# Fitting a nanobody around a phenylalanine on an MmcQ/YjbR protein

A phenylalanine projects from a helix at the center of this binding site, with leucines close by and charged residues around the rim. It belongs to the target, an MmcQ/YjbR family DNA-binding protein from Carnobacterium. All structures and binding outcomes described here were predicted computationally, and none was measured.

Target sequence: MKPEYQWIEKLIATLPGAEIVYKDAWQAFTFLIGGKIFAILGTSTGENLLTIKGDPARNEELKELYSDIIPGYHVNKTHWISAKLASPEIPQALLENSLEAAYFLVLGKLPKKVRAQFETEKD

Starting nanobody, numbered sequentially rather than by an antibody scheme: EVQLVESGGGLVQPGGSLTLSCAASGFTIKSLILAWYRQAPGKKRELVAYITSDGSTGYMKSVKGRFTISRDNAKNSVYLQMNSLRAEDTAVYYCAAFDVRTIERYWGQGTLVTVSS

Computed backbone of the complex, before any changes:
């Protein structure tokens, strides 16, 4: 992951059970909890888009507030947004909060059996 | 109004224990994710532990096996039992309640835990 985006890797590392998997076909890092994707970092040329799952109403608010936050790229546009990482208008703290929210949103929808794996995970 | 109030912080020797409590008022915690965060001087706030509405928990690696998060929906409260405390656990501890749908996070004012010999 590029040095300027290592803060994403550091944040994901603090989230219990979260995993990072690079998808060659997508040219993207995927961020998963319990086998389900909650965010995607595109690494293709031009723009690095951070695509994040979120609540539809909150997603509409963010897209209204920030021109560099757009409907989710190649995903469901109601439940996902994409943020241009090079944007000077988007605070990193907002993206950090959105990533944590996405993690918990997806975590909360996992079957209880899957969630229990993280409670007993070795350290 | 909406409020989270932490208590139970203090000075403790290494190897000691503390129980942090957090009481919510102005809203019910039943459907929310509850969490404890901590912030040491000069460091970023970090997630220590979470507990989901149905009781599933997760812990940061350095506290797993030493800390236990729990919730009591009837008392509208969340707790953190901290055992085998170490100097690196010294921080201000914040209670948080999180509605994932709105990404709103309610924060307490924090309680200081100092682990010092």
């Amino acid at each position: 992951m590029k040095p300027e985006y290592q803060w994403i890797e550091k944040l994901i590392a603090t989230l219990p059970g979260a995993e990072i998997v690079y998808k060659d076909a997508w040219q993207a890092f995927t961020f998963l909890i319990g086998g389900k994707i909650f965010a995607i970092l595109g690494t293709s040329t031009g723009e690095n888009l951070l695509t994040i799952k979120g609540d539809p109403a909150r997603n509409e608010e963010l897209k209204e507030l920030y021109s560099d936050i757009i409907p989710g790229y190649h995903v469901n546009k109601t439940h996902w947004i994409s943020a241009k990482l090079a944007s000077p208008e988007i605070p990193q703290a907002l993206l950090e909060n959105s990533l944590e929210a996405a993690y918990f949103l997806v975590l909360g929808k996992l079957p209880k059996k899957v969630r229990a794996q993280f409670e007993t995970e070795k350290d | 109004e909406v409020q989270l109030v932490e208590s139970g912080g203090g000075l403790v020797q290494p190897g000691g224990s503390l129980t942090l409590s957090c009481a919510a008022s102005g809203f019910t915690i039943k459907s929310l994710i509850l969490a404890w965060y901590r912030q040491a001087p000069g460091k970023k706030r970090e997630l220590v532990a979470y507990i989901t509405s149905d009781g599933s928990t997760g812990y940061m690696k350095s506290v797993k096996g030493r800390f236990t998060i729990s919730r009591d929906n009837a008392k509208n409260s969340v707790y953190l039992q901290m055992n085998s405390l170490r100097a690196e656990d010294t921080a201000v501890y914040y209670c948080a309640a999180f509605d994932v749908r709105t990404i709103e996070r309610y924060w307490g004012q924090g309680t200081l835990v100092t682990v010092s010999s």

In the starting model, the binder surrounded that phenylalanine, Phe104, with Ile33 from CDR1, Tyr50 from CDR2, and Phe98 and Val100 from CDR3. Farther out, binder Asp54 and Arg105 formed salt bridges with target Arg115 and Glu100, respectively. Each trial mutated the best design so far and was compared with it.

## Trial 1: Ile103→Thr

Ile103 in CDR3 lay against target Arg58 and Ala101. With threonine there, the modelled interface improved, and the mutation was kept.

Thr103 touched target Asn97 instead. Binder Tyr50 gained a hydrogen bond to target Tyr103, while binder Tyr37 lost one to target Glu100. A small, neutral, polar side chain probably suits this polar edge.

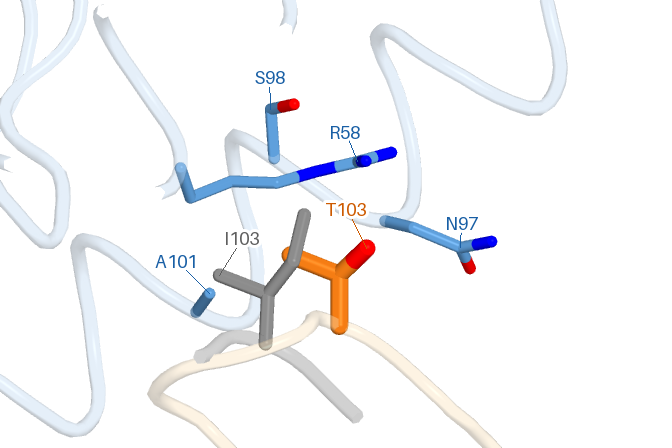
Ile103→Thr, with the old side chain in gray, the new one in orange, and target Arg58, Asn97 and Ala101 in blue. Here and below, any dashes link polar atoms that lie close in one sampled model; a bond that most other predictions lack is treated as absent in the text.

## Trial 2: Ile33→Phe

Ile33 in CDR1 rested on target Phe104. The phenylalanine variant ranked worse and was dropped.

The new ring met target Gly108 instead, binder Leu47 came against target Phe104, and binder Tyr50 lost its hydrogen bond. The extra bulk may have shifted the nanobody on the helix.

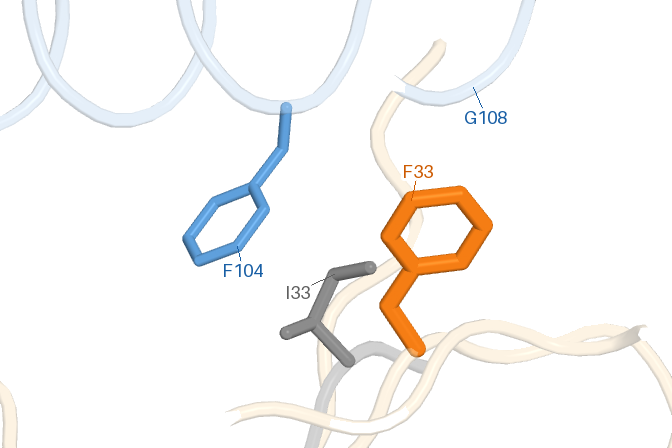
Ile33→Phe beside target Phe104 and Gly108.

## Trial 3: Ile33→Val/Ser56→Ala

This pair trimmed Ile33, on target Phe104, and removed the hydroxyl through which Ser56 in CDR2 bonded to target Arg115. The predicted effect was positive, so both mutations were carried forward.

Val33 still touched target Phe104, while Ala56 only grazed target Arg115 and Glu119. Valine may fit more comfortably, but the contacts show no clear gain, and neither mutation can be credited alone.

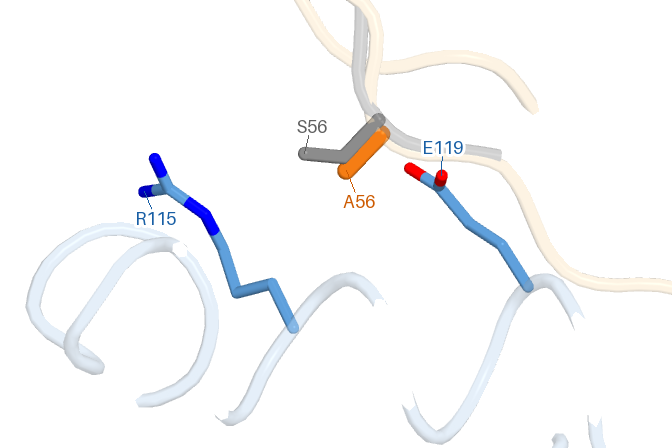
Ser56→Ala near target Arg115 and Glu119.

## Trial 4: Phe98→Leu

Phe98 in CDR3 spanned target Glu100, Ala101 and Phe104. Leucine was predicted to be deleterious, and phenylalanine stayed.

Leu98 reached only target Phe104, and neighboring CDR3 residues lost touch with target Leu105 and Asn97. The broad ring probably both covers the helix and supports its own loop.

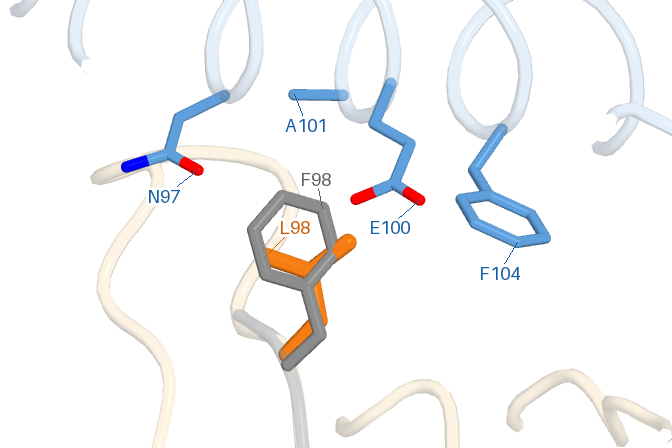
Phe98→Leu facing target Glu100, Ala101 and Phe104.

## Trial 5: Ala56→Asn/Val100→Met

Ala56 skimmed target Arg115 and Glu119, while Val100 in CDR3 sat against target Phe104 and Leu105. Enlarging both gave a design that ranked far worse and was discarded.

The model could not place this nanobody reliably. Methionine may have crowded the helix, though asparagine could also be responsible.

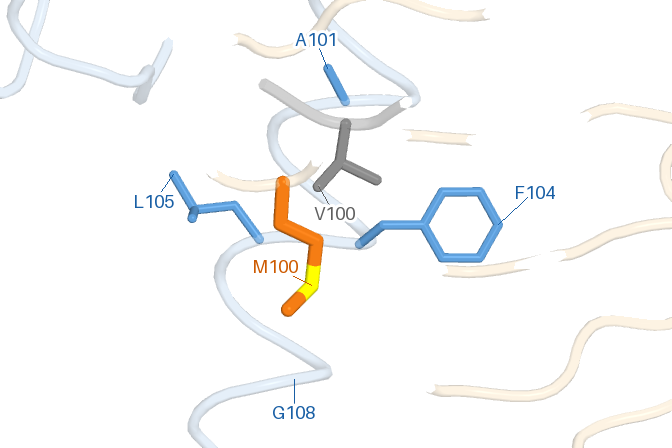
Val100→Met with target Ala101, Phe104 and Leu105.

## Trial 6: Phe98→Leu/Arg101→Tyr

In CDR3, Phe98 covered target Glu100, Ala101 and Phe104, and Arg101 formed a salt bridge with target Asp55. The modelled interface deteriorated when both were replaced, so neither mutation was kept.

Tyr101 touched target Asp55 and Leu105 but had no charge to pair with the aspartate. Leu98 again met only target Phe104, which may be enough to explain the result.

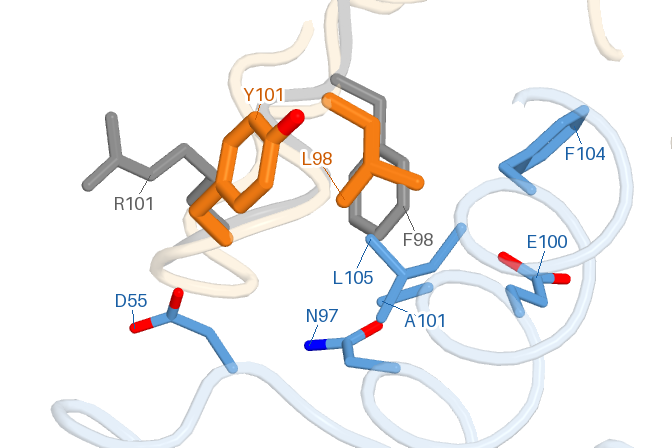
Phe98→Leu/Arg101→Tyr with target Asp55, Phe104 and Leu105.

## Trial 7: Val100→Ile

Val100, in contact with target Phe104 and Leu105, was lengthened by one carbon. The mutation was predicted to be neutral, and valine remained.

Ile100 also reached target Ala101, but binder Thr57 lost a backbone hydrogen bond to target Glu119. The gain and loss may have cancelled out.

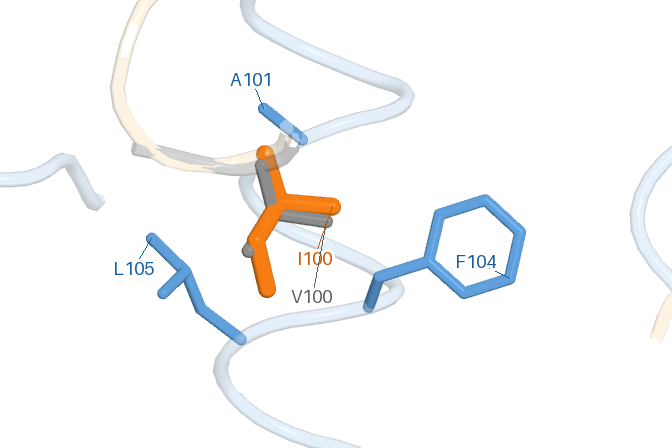
Val100→Ile against target Ala101, Phe104 and Leu105.

## Trial 8: Gly58→Leu

Gly58 in CDR2 made only glancing contact with target Pro16. By the model, the leucine variant was less likely to bind, and it was set aside.

Leu58 reached target Pro16, Leu107 and Phe118, but binder Tyr50 lost its hold on target Tyr103 and Leu107. Filling an apparent gap seems to have displaced a more useful neighbor.

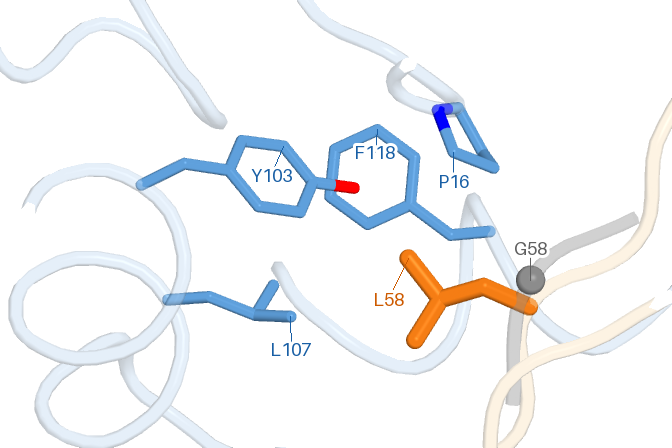
Gly58→Leu among target Pro16, Tyr103, Leu107 and Phe118.

## Trial 9: Thr103→Asp/Arg105→His

In the best design so far, Thr103 touched target Asn97 and hydrogen-bonded to target Arg58, while Arg105, also in CDR3, paired with target Glu100. The predicted effect of replacing both was strongly negative, and the pair was rejected.

No dependable binding geometry emerged. Histidine is shorter than arginine and mostly uncharged, so a lost salt bridge is a plausible cause, although aspartate may have contributed.

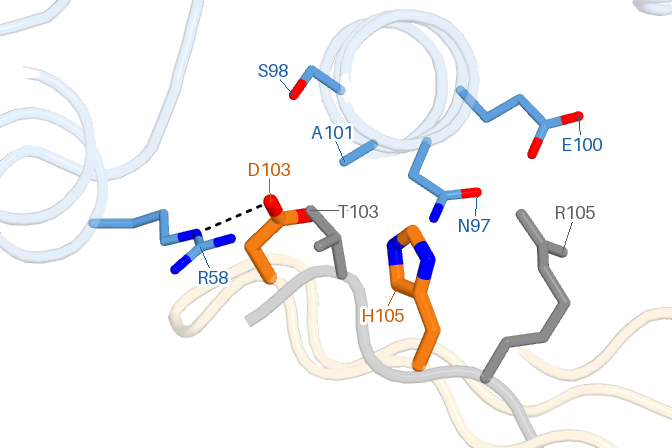
Thr103→Asp/Arg105→His with target Arg58, Asn97 and Glu100.

## Trial 10: Gly58→Phe/Thr103→Gln

Larger side chains replaced Gly58, which brushed target Pro16, and Thr103, which met target Arg58 and Asn97. This design ranked worse and went no further.

Phe58 leaned on target Pro16, and binder Tyr50 again lost target Leu107. Gln103 hydrogen-bonded to target Ser98 rather than Arg58. Either disturbance could account for the decline.

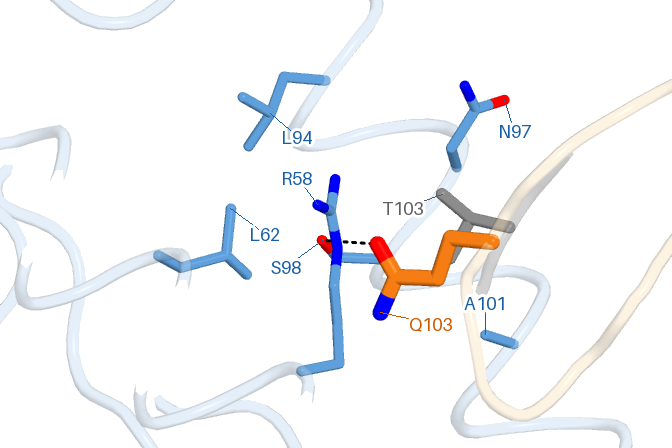
Thr103→Gln near target Arg58, Asn97, Ser98 and Ala101.

## Trial 11: Arg105→Asn

Arg105, the salt-bridge partner of target Glu100, was now mutated alone. Asparagine made binding far less likely, by the model, so arginine was retained.

The nanobody's placement became uncertain. A short, neutral amide has neither the reach nor the charge of arginine, which suggests that this salt bridge helps anchor CDR3.

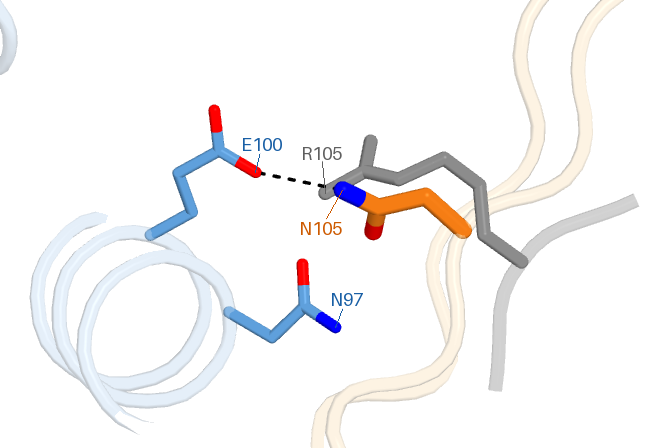
Arg105→Asn with target Asn97 and Glu100.

## Trial 12: Ala56→Thr/Thr103→Ile

Ala56, at the fringe of target Arg115 and Glu119, became threonine, while Thr103, bonded to target Arg58, reverted to isoleucine. The modelled interface deteriorated sharply, and both mutations were dropped.

Thr56 hydrogen-bonded to target Arg115 and touched target Glu119. Ile103 lay against target Arg58, Asn97 and Ser98 without threonine's hydrogen bond. That loss may matter, but this pair did not isolate it.

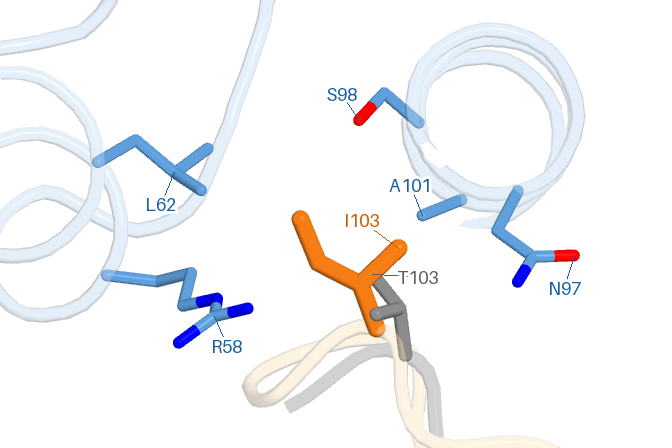
Thr103→Ile beside target Arg58, Asn97 and Ser98.

## Trial 13: Val33→Met

Val33 offered target Phe104 a compact, branched surface. Methionine was predicted to be strongly deleterious and was not adopted.

Met33 still touched the ring, but binder Tyr50 parted from target Tyr103, as did binder Thr103 from target Asn97. As with phenylalanine, a longer side chain here apparently disturbed other parts of the interface.

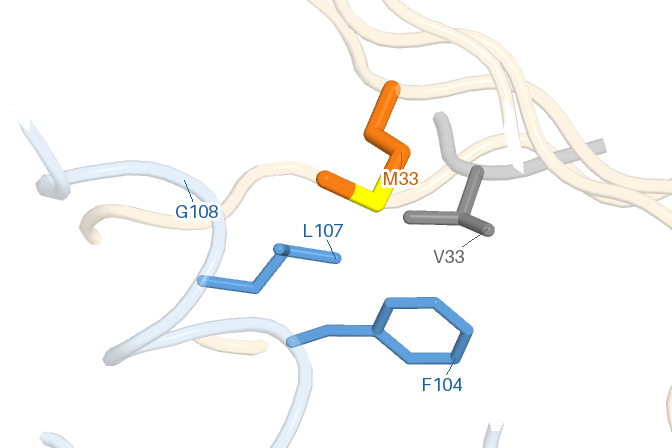
Val33→Met near target Phe104, Leu107 and Gly108.

## Trial 14: Phe98→Leu/Thr103→Ile

Phe98 lay across target Glu100, Ala101 and Phe104, and Thr103 engaged target Arg58 and Asn97. With aliphatic residues at both positions, the design ranked far worse and was discarded.

Leu98 kept only target Phe104, while Ile103 touched target Arg58 and Ala101 with no hydrogen bond. The two losses probably compounded each other.

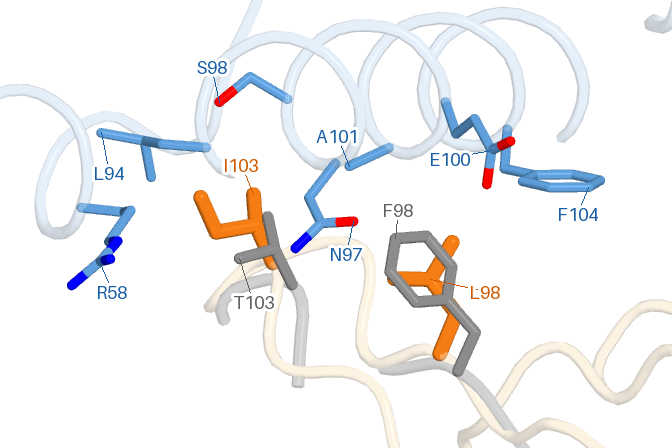
Phe98→Leu/Thr103→Ile with target Arg58, Ala101 and Phe104.

## Trial 15: Ser53→Ala/Ala56→Ile

In CDR2, Ser53 had no consistent contact with the target, and Ala56 scarcely reached target Arg115 and Glu119. Together, the mutations were predicted to be beneficial, and this became the best design so far.

Ile56 settled against target Leu107 and Arg115, although binder Thr57 lost its backbone bond to target Glu119. Ala53 made no lasting contact. Added nonpolar packing is the visible explanation, but an effect of alanine on the loop cannot be excluded.

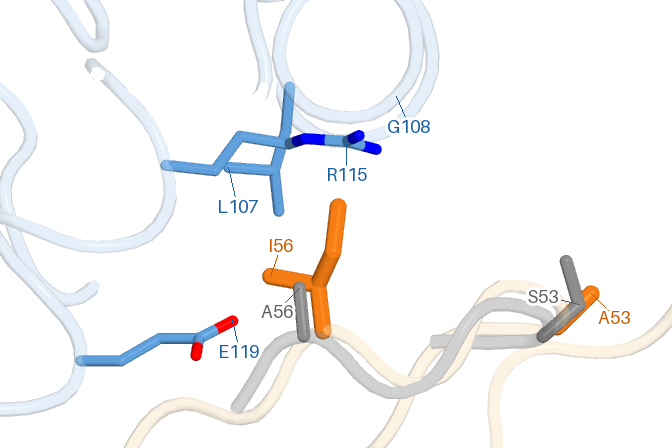
Ser53→Ala/Ala56→Ile with target Leu107, Arg115 and Glu119.

## Trial 16: Thr103→Ile

Thr103, still touching target Asn97 and hydrogen-bonded to target Arg58, was reverted on its own. The predicted effect was strongly negative, so threonine stayed.

Ile103 touched the same residues but could not form the bond. Because little else changed, this is the clearest hint that threonine's hydroxyl matters.

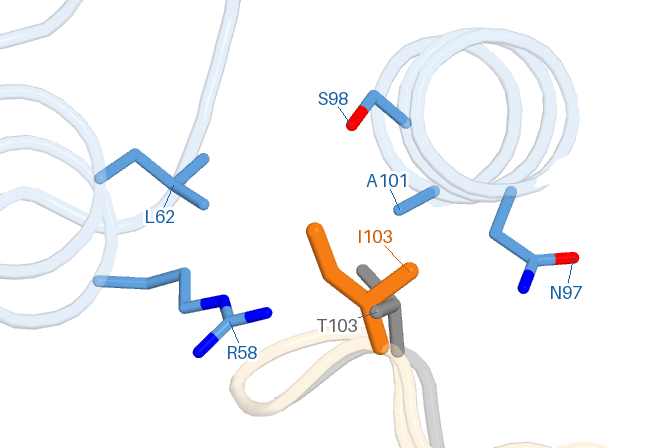
Thr103→Ile facing target Arg58 and Asn97.

## Trial 17: Tyr50→Ile/Ile56→Asp

Tyr50 contacted target Pro16, Phe104 and Leu107 and hydrogen-bonded to target Tyr103, while Ile56 rested on target Leu107 and Arg115. The model judged the double mutant far less likely to bind, and it was rejected.

There was no trustworthy complex to inspect. Removing the aromatic ring and placing a charge near a target leucine could each have spoiled the packing.

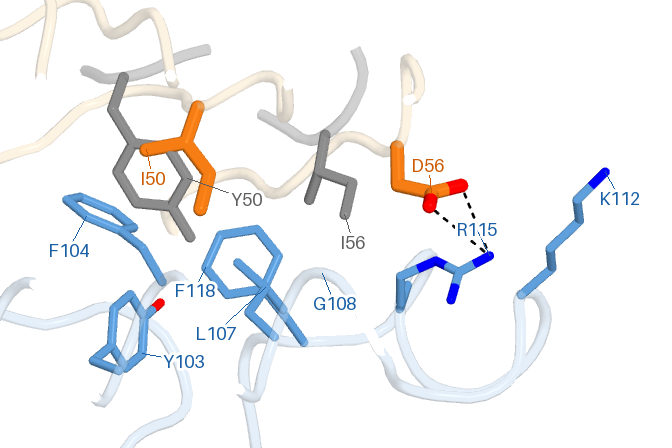
Tyr50→Ile/Ile56→Asp with target Tyr103, Phe104, Leu107 and Arg115.

## Trial 18: Ala53→Ser/Phe98→Leu

Ala53, which had no regular target partner, returned to serine, and leucine replaced Phe98 over target Glu100, Ala101 and Phe104. The modelled interface deteriorated greatly, and neither mutation was kept.

Ser53 found no partner either, and Leu98 held only target Phe104. In CDR2, Thr52 lost target Phe104 and Ile56 lost target Leu107. Position 53 may therefore influence how its loop sits, though it was never tested alone.

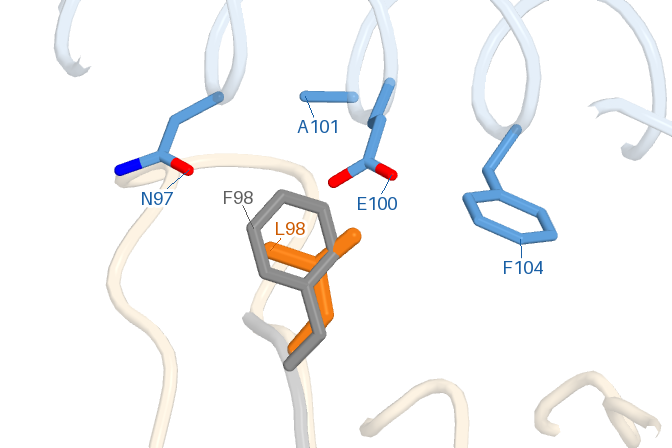
Phe98→Leu beside target Glu100, Ala101 and Phe104.

## Trial 19: Phe98→Leu/Arg101→Tyr

This pair recurred on the updated design, where Phe98 covered target Glu100, Ala101 and Phe104 and Arg101 touched target Asp55. It ranked worse and was left out.

Leu98 retained target Glu100 and Phe104 but not Ala101, and Tyr101 met target Asp55 and Leu105. Binder Thr103 lost its packing against target Arg58. New hydrogen bonds elsewhere, including one from binder Thr102 to that arginine, apparently could not compensate.

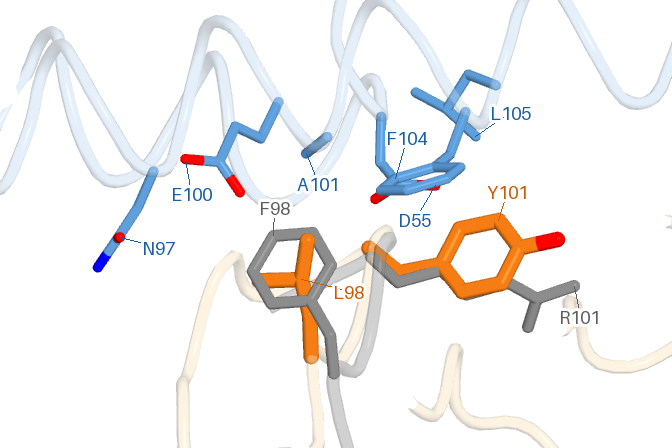
Phe98→Leu/Arg101→Tyr near target Asp55, Glu100, Phe104 and Leu105.

## The final design: Ile33→Val/Ser53→Ala/Ser56→Ile/Ile103→Thr

The design from trial 15 was the best overall. It ranked far better than the starting nanobody, and its interface was predicted with confidence.

Final sequence: EVQLVESGGGLVQPGGSLTLSCAASGFTIKSLVLAWYRQAPGKKRELVAYITADGITGYMKSVKGRFTISRDNAKNSVYLQMNSLRAEDTAVYYCAAFDVRTTERYWGQGTLVTVSS

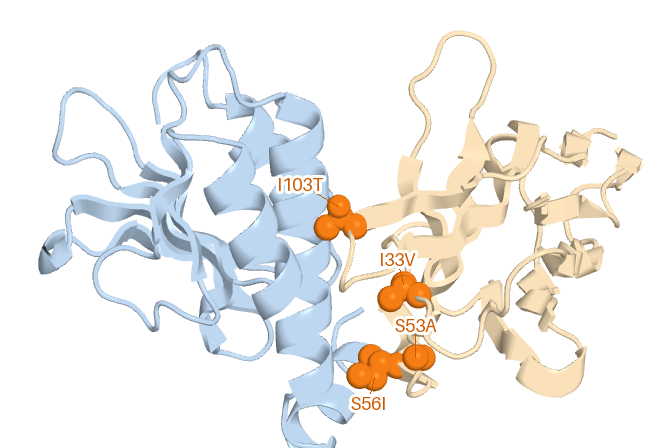
The final complex, with the target in pale blue, the binder in pale orange, and the side chains of Ile33→Val/Ser53→Ala/Ser56→Ile/Ile103→Thr as orange spheres.

## What this target wants from a binder

The predictions favor a close-fitting hydrophobic collar around target Phe104. On the binder, that means aromatic Tyr50 and Phe98 alongside compact, branched residues: valine at 33, and valine or isoleucine at 100. Binder Ile56 extends the packing to target Leu107, although its predicted benefit was seen only together with binder Ala53.

At the rim, the predictions favor specific polar partners: a small hydroxyl-bearing residue at binder position 103 for target Arg58, and a long, positive side chain at binder position 105 for target Glu100.

By the model, the binder changes to avoid are bulk at 33 or 58, leucine at 98, isoleucine at 103 and loss of the charge at 105. Added contacts tended not to help when they came at the expense of those made by binder Tyr50 or Phe98.